The target is an Agenet domain-containing protein from Solanum.

Target sequence: MGQKYQLPFKEGQTAEARCLEEGYRGAWFRCKVQEISRRGGHWSALLQYFDYPDEKWAWTELYQMGQLMLRPEYPPVYLKNKVSDVSSNSDATLVFDGTWREGDLVDWLCDDCYWSGQVTKLLDNGKAKIELLPPPLGEGKTYDAFVKDLRPSLDWSPERGWFMPASQVGESSRQYPNLLKLVSQGHAIVKGKRGRPARTGSS

Starting minibinder sequence: MTEAERQLRRILRELKESVREAYEDGRPLSSLKKRGFKRALEDVMDDHGEPFNMTDEDMQALVDRLRREVRQ

The two are predicted to dock like this:
Amino acid sequence: MGQKYQLPFKEGQTAEARCLEEGYRGAWFRCKVQEISRRGGHWSALLQYFDYPDEKWAWTELYQMGQLMLRPEYPPVYLKNKVSDVSSNSDATLVFDGTWREGDLVDWLCDDCYWSGQVTKLLDNGKAKIELLPPPLGEGKTYDAFVKDLRPSLDWSPERGWFMPASQVGESSRQYPNLLKLVSQGHAIVKGKRGRPARTGSS
Amino acid sequence: MTEAERQLRRILRELKESVREAYEDGRPLSSLKKRGFKRALEDVMDDHGEPFNMTDEDMQALVDRLRREVRQ
Repeated sequence: MGQKYQLPFKEGQTAEARCLEEGYRGAWFRCKVQEISRRGGHWSALLQYFDYPDEKWAWTELYQMGQLMLRPEYPPVYLKNKVSDVSSNSDATLVFDGTWREGDLVDWLCDDCYWSGQVTKLLDNGKAKIELLPPPLGEGKTYDAFVKDLRPSLDWSPERGWFMPASQVGESSRQYPNLLKLVSQGHAIVKGKRGRPARTGSS
Repeated sequence: MTEAERQLRRILRELKESVREAYEDGRPLSSLKKRGFKRALEDVMDDHGEPFNMTDEDMQALVDRLRREVRQ
């Protein structure tokens, strides 16, 4: 029963929106949430795409094909050993060691949006070969990308906040040893001494 | 007709509809739409073994031609 609005998005908020249209399948676009409304029995957001100011503001249904098309602004990323500026006021914070490995799940900044994929090979001169998610979840194909244009790929849900995605190839979840910390709204339970949990992708 | 021709016709029809919508709004086709359709056209040709590089100028010329057709 989803009659109440139960998502944390607010009018005026910066966010990212996923696209399912051919040519941009699986890309994340930076946007501003201009309005949230129930339309035709579905919660929708009127989105302004920051990086495409000539695009008409468009209503986007928030759930499509069982997936949420909107998420908060990608969390701040700090390099290892630059922790003096880390703020606990953010909804989430990443600490990253600045290196990439084959198999890392990445978002590639290209054409003013972020394309989800995987590092398949490290190249010389600050480049990596990446493979985008295959259709229908992405556009597929392999590209040479500058590593400066990569960020760790993350997932988000209202219940979990930001978390590390599961491998797209169906293998056991690849831990991000180069992603040292992903802080989301969480509650630590210290009584009853617990072993360290293994994180997997979505369940 | 070939599968490549069928796919190209579908994409061109969708592009023309987007151009018509922009024309009716009194606006040029957005850069988002131009980049998306350019990629879709390039992908069809690449998938059929005939990769080609469409320049931004080539894409703009196609859009301009379609806009003239929609004006009529």

Every structure and every effect on binding described here comes from calculation, not from experiment.

## Design 1: S30N

Replacing S30 with asparagine, S30N, gives a far poorer predicted binder. The serine sits in the loop just before binder helix 2, where it nestles against the target's D54 and E55 and hydrogen-bonds to E55. With asparagine, the binder cannot be placed reliably on the target. Both side chains are polar, so the position may depend on serine's compact shape. The starting design remains the incumbent, the best so far and the basis for the next replacement.

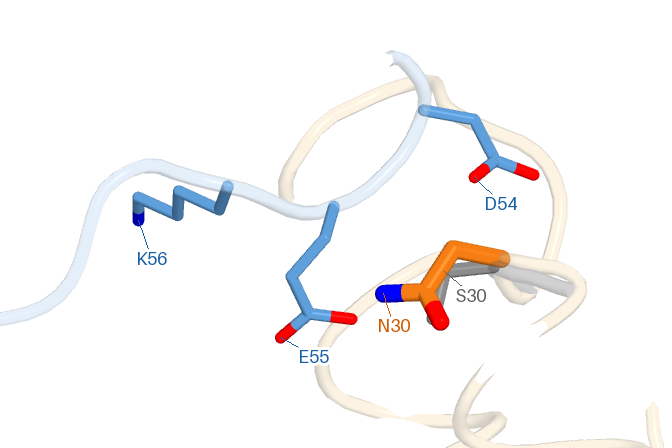
S30N laid onto the earlier pose, with the old side chain in gray, the new one in orange, and target residues D54, E55 and K56 in blue. These views use one predicted model apiece and draw its polar contacts as dashes; the discussion ignores those that don't recur across predictions.

## Design 2: L32P

L32P, near the start of helix 2, is strongly disfavored by the calculation. The leucine rests against the target's aromatic Y24, F29 and Y52, as well as E55, whereas the proline variant has no convincing bound arrangement. Proline has less hydrophobic reach and constrains the backbone, and either could be responsible.

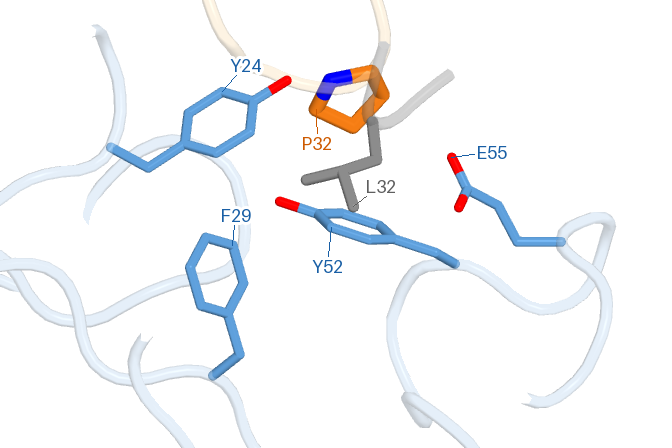
L32P with target residues Y24, F29, Y52 and E55.

## Design 3: K33I

One position along, K33I is predicted to be highly deleterious. In the incumbent, the lysine forms a salt bridge with the target's E55. Isoleucine cannot pair with an acid, which may explain the result, although the new complex is too uncertain to inspect.

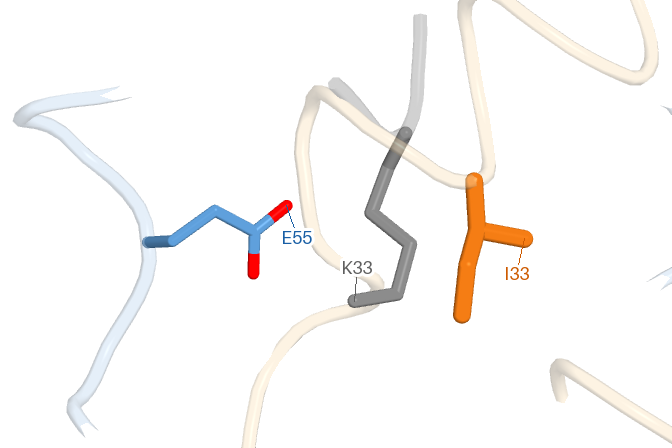
K33I beside target residue E55.

## Design 4: S31A

S31A is predicted to be neutral, and the incumbent stays. At the start of helix 2, S31 hydrogen-bonds to the target's D54 through both its backbone and its side chain. Alanine keeps only the backbone bond, suggesting that the hydroxyl is dispensable.

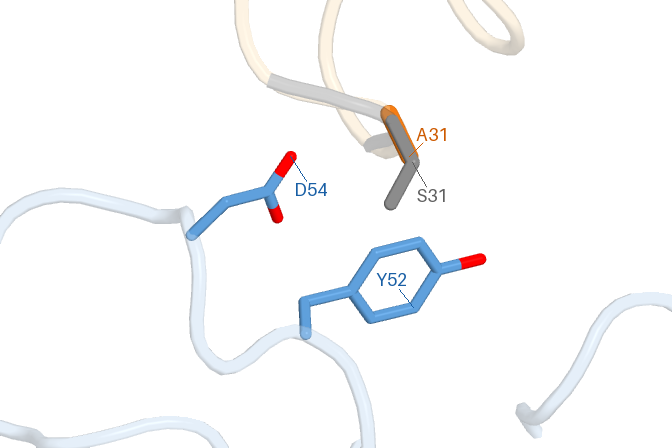
S31A with target residues Y52 and D54.

## Design 5: R39E

The calculation strongly disfavors R39E, a charge reversal in helix 2. The arginine lies against the target's G23 and W115, hydrogen-bonds to the G23 backbone and forms a salt bridge with D111. No dependable binding geometry emerges for glutamate. A likely reason is that it brings negative charge to an already acidic patch.

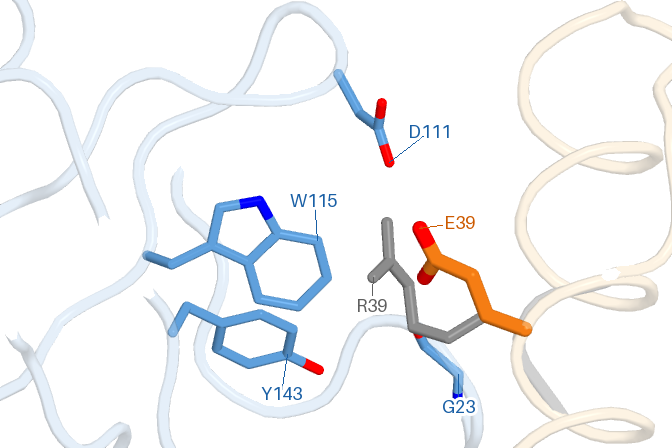
R39E laid onto the earlier pose, with target residues G23, D111, W115 and Y143.

## Design 6: D43S

With D43S, further along helix 2, the design is a better predicted binder. The aspartate touches the target's K141 but also sits near the negatively charged E139. Serine only grazes these two, and the binder's L32 gains a backbone hydrogen bond to target Y24. Relief of charge repulsion is a plausible source of the gain. D43S is carried forward in the new incumbent.

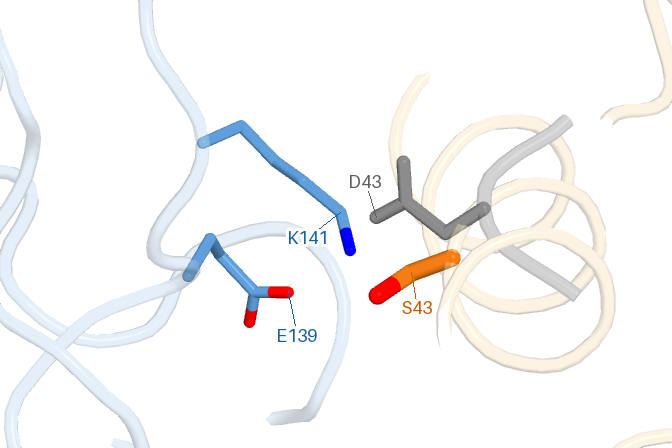
D43S with target residues E139 and K141.

## Design 7: I11R

I11R, in helix 1, is disfavored by the calculation. The isoleucine hardly reaches the target's E22, while arginine lies against it and forms a salt bridge. However, the binder's A40 loses its own contact with E22. The arginine may be displacing a useful interaction, so a new salt bridge is no guarantee of a net gain.

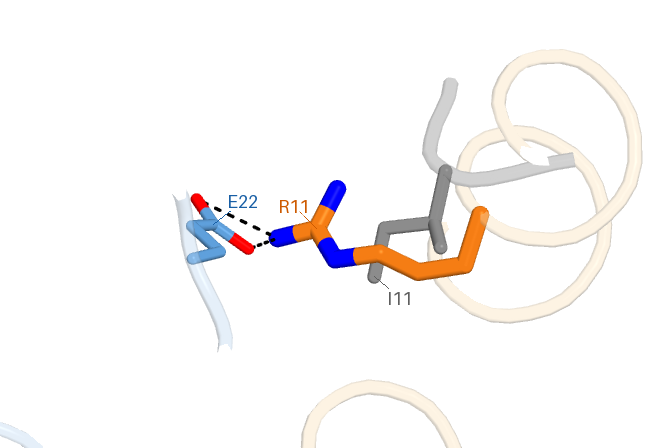
I11R beside target residue E22.

## Design 8: A40I

A40I is predicted to be beneficial and joins D43S in the incumbent. From helix 2, alanine contacts the target's E22, and the larger isoleucine extends that contact to G23. The binder's G36 also gains a backbone hydrogen bond to target Y24. The fuller fit along this target loop seems to outweigh a new closeness between two acids, binder E14 and target E22.

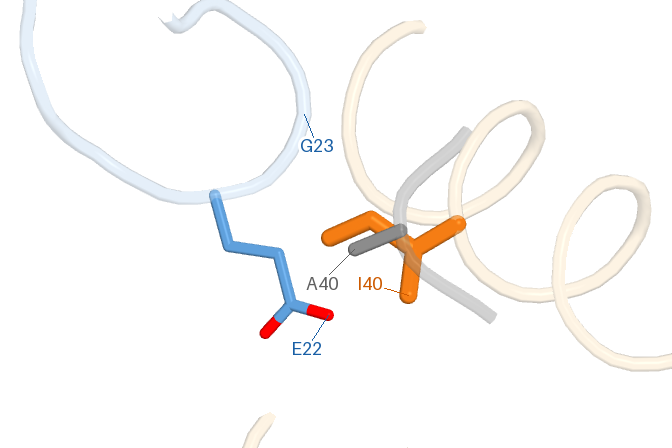
A40I with target residues E22 and G23.

## Design 9: G36I

G36I, a helical turn earlier, yields a poorer predicted binder. The glycine's backbone hydrogen bond to target Y24 gives way to isoleucine contacts with target E21 and Y24. The binder's R39 now touches Y24 too, but L32 loses both its packing and its backbone hydrogen bond to that tyrosine. The added bulk appears to disturb how L32 is seated.

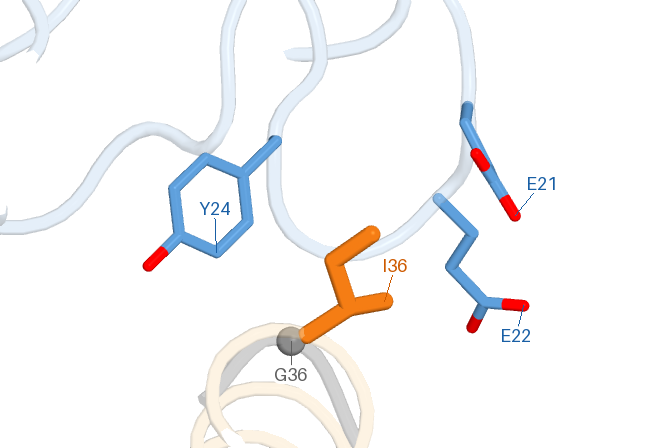
G36I with target residues E21, E22 and Y24.

## Design 10: R35M

The calculation favors R35M, also in helix 2. The arginine makes largely polar contacts with the target, including hydrogen bonds to Y52 and the D111 backbone and a salt bridge with D112. Methionine gives these up, stays against D111 and settles among the aromatic Y24, F29 and W115. The binder's G36 loses its backbone hydrogen bond to Y24.

A flexible, sulfur-containing side chain suits aromatic rings, and that packing seems to be worth more here than the polar bonds it replaces. The incumbent becomes R35M+A40I+D43S.

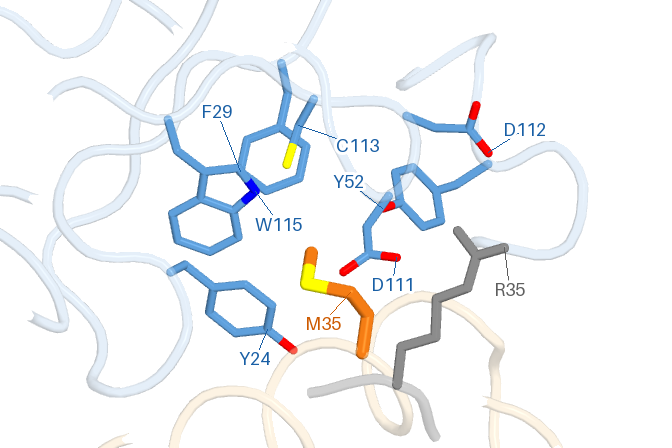
R35M with target residues Y24, F29, Y52, D111, D112, C113 and W115.

## Design 11: S31Q

S31Q is predicted to be strongly deleterious. Like the incumbent's serine, glutamine touches target Y52 and makes a backbone hydrogen bond to D54. The side-chain bond to D54 disappears, as does the salt bridge between binder R10 and target E22. Alanine gives up the same side-chain bond without penalty, so the likelier problem is glutamine's size, perhaps shifting the binder on the target.

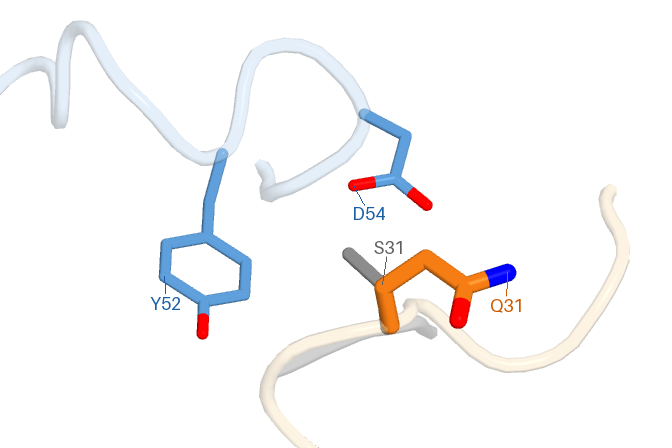
S31Q with target residues Y52 and D54.

## Design 12: R10P

In helix 1, R10P makes a much poorer predicted binder. The arginine's salt bridge with target E22 is lost, and proline has no consistent contact with the target. Proline also tends to break helices, so the cost of the missing charge cannot be separated from possible damage to the fold.

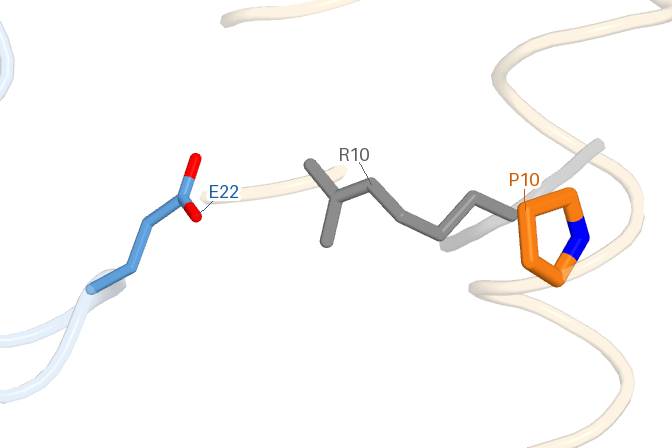
R10P beside target residue E22.

## Design 13: S30Y

S30Y is heavily disfavored by the calculation. The incumbent's loop serine still hydrogen-bonds to the target's E55, and with tyrosine the binder's placement becomes uncertain. Taken with S30N, this suggests that the ability to hydrogen-bond is not enough and that the side chain must also be small.

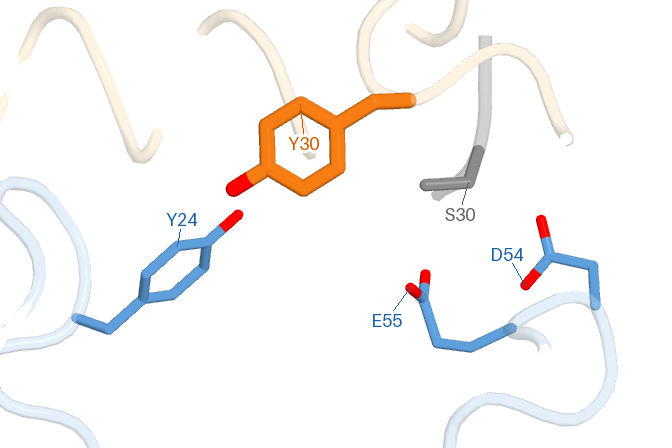
S30Y laid onto the earlier pose, with target residues Y24, D54 and E55.

## Design 14: D46Y

D46Y, late in helix 2, is predicted to be deleterious. Aspartate and tyrosine both rest against the target's K141, so the contacts do not explain the difference. Losing a negative charge near that lysine may play a part.

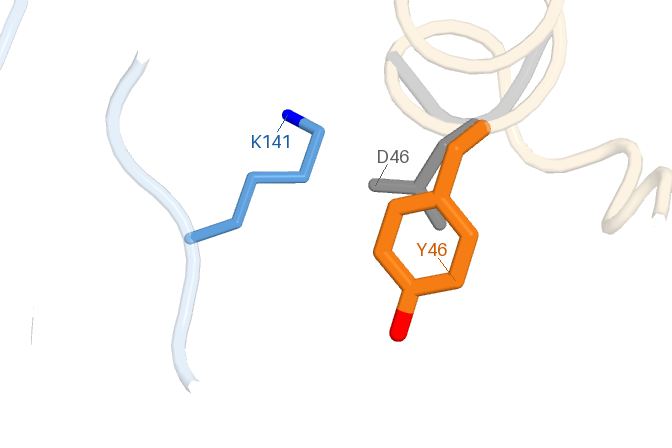
D46Y beside target residue K141, with the old binder laid onto the new pose.

## Design 15: G36I with M35 in place

G36I, now made in the incumbent that carries M35, is disfavored by the calculation. Glycine only brushes the target's G23 and Y24, while isoleucine presses against both. The binder's L32 loses its backbone hydrogen bond to Y24, and M35 loses contact with Y24 while picking up target Y52. As before, new contact at position 36 seems to come at the neighbors' expense.

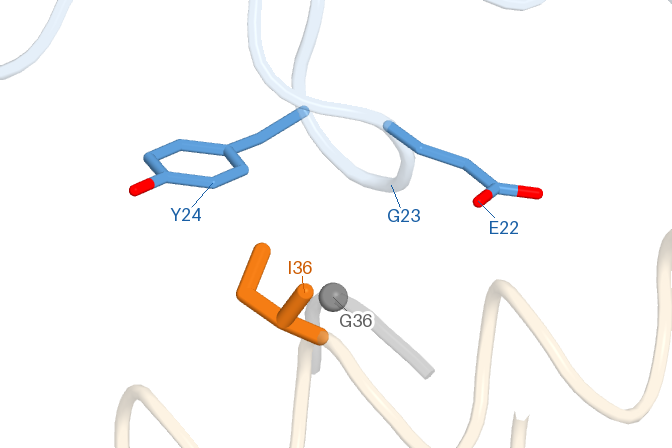
G36I with target residues E22, G23 and Y24.

## Design 16: G36T

At the same position, G36T produces a far poorer predicted binder. Threonine contacts target Y24, but the binder's M35 comes away from target F29 and W115. Threonine and isoleucine both branch close to the backbone and may keep the helix from seating properly. Size alone does not explain why threonine fares worse, though the lost methionine packing might.

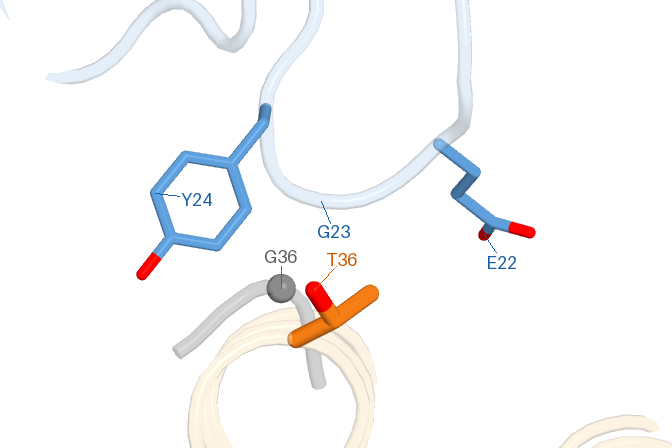
G36T with target residues E22, G23 and Y24.

## Design 17: F52R

The calculation is essentially indifferent to F52R, and the replacement is not kept. This binder position lies in the loop after helix 2, where phenylalanine and arginine alike make only glancing contact with the target's K141. It is probably too peripheral for the change to matter.

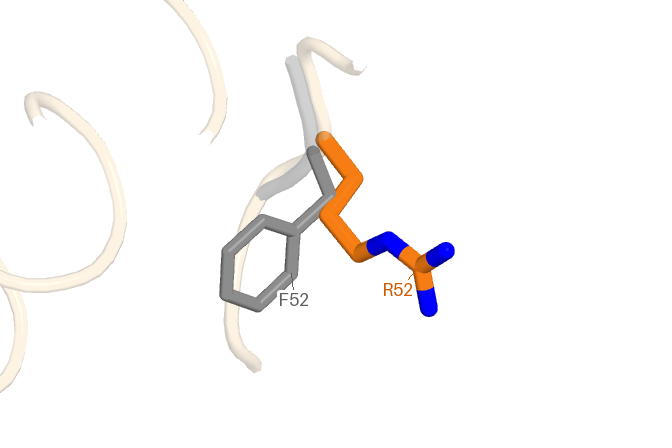
F52R, with no target residue close enough to be drawn.

## Design 18: R39K

R39K is predicted to be deleterious. In the incumbent, the arginine lies against the target's G23, W115 and E139, forms a salt bridge with D111 and hydrogen-bonds to Y143. Lysine retains only the contacts with W115 and E139. The penalty is milder than with glutamate, consistent with positive charge helping, but arginine's longer reach and broad guanidinium group appear to matter too.

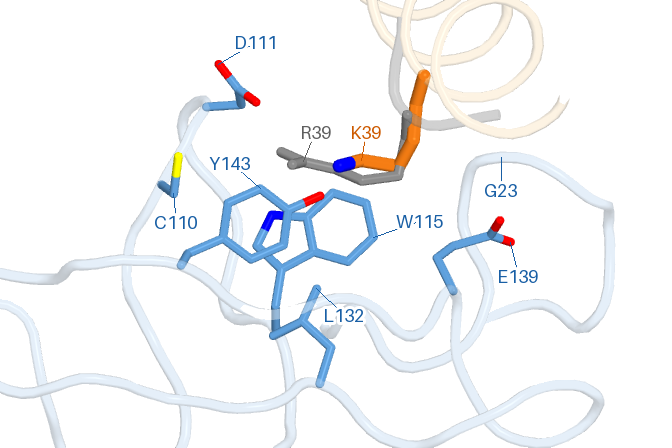
R39K with target residues G23, C110, D111, W115, L132, E139 and Y143.

## The final design and what the target wants

The best design overall is R35M+A40I+D43S, a far better predicted binder than the start, with a confidently modelled interface.

Final sequence: MTEAERQLRRILRELKESVREAYEDGRPLSSLKKMGFKRILESVMDDHGEPFNMTDEDMQALVDRLRREVRQ

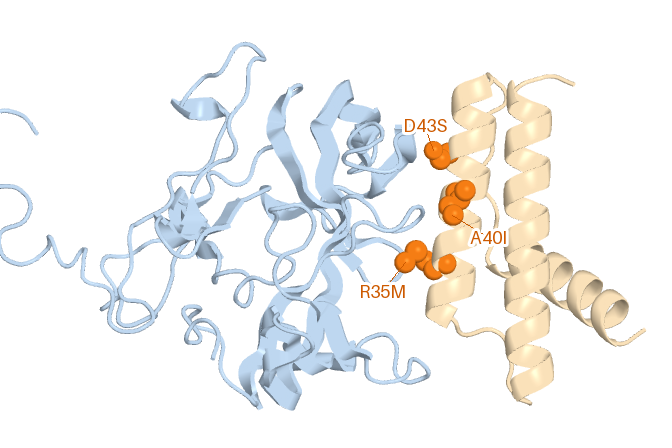
The whole final complex, with the target in pale blue, the binder in pale orange and the side chains that differ from the start as orange spheres.

The predictions favor a binder whose helix 2 brings hydrophobic side chains to the target's aromatic cluster of Y24, F29, Y52 and W115. Leucine at binder position 32 and methionine at 35 fill that role, while isoleucine at 40 covers the target's E22 and G23. Between them, glycine is preferred at 36, where both branched alternatives cost neighboring contacts.

Around this core, the calculation favors side chains that suit a largely acidic rim. Binder position 39 does best with arginine facing target D111, and position 43 does better with neutral serine than with an acid near target E139. Beside the target's D54 and E55, small residues are preferred: serine at 30, and serine or alanine at 31. The binder's R10 and K33 also look worth keeping, although each is tested with only one drastic replacement, and the K33 salt bridge is absent from the final model.

The changes to avoid, by these predictions, are proline at helical positions 10 and 32, extra bulk at 30, 31 or 36, negative charge at 39 or 43, arginine at 11 and tyrosine at 46. A new contact should always be weighed against those it displaces.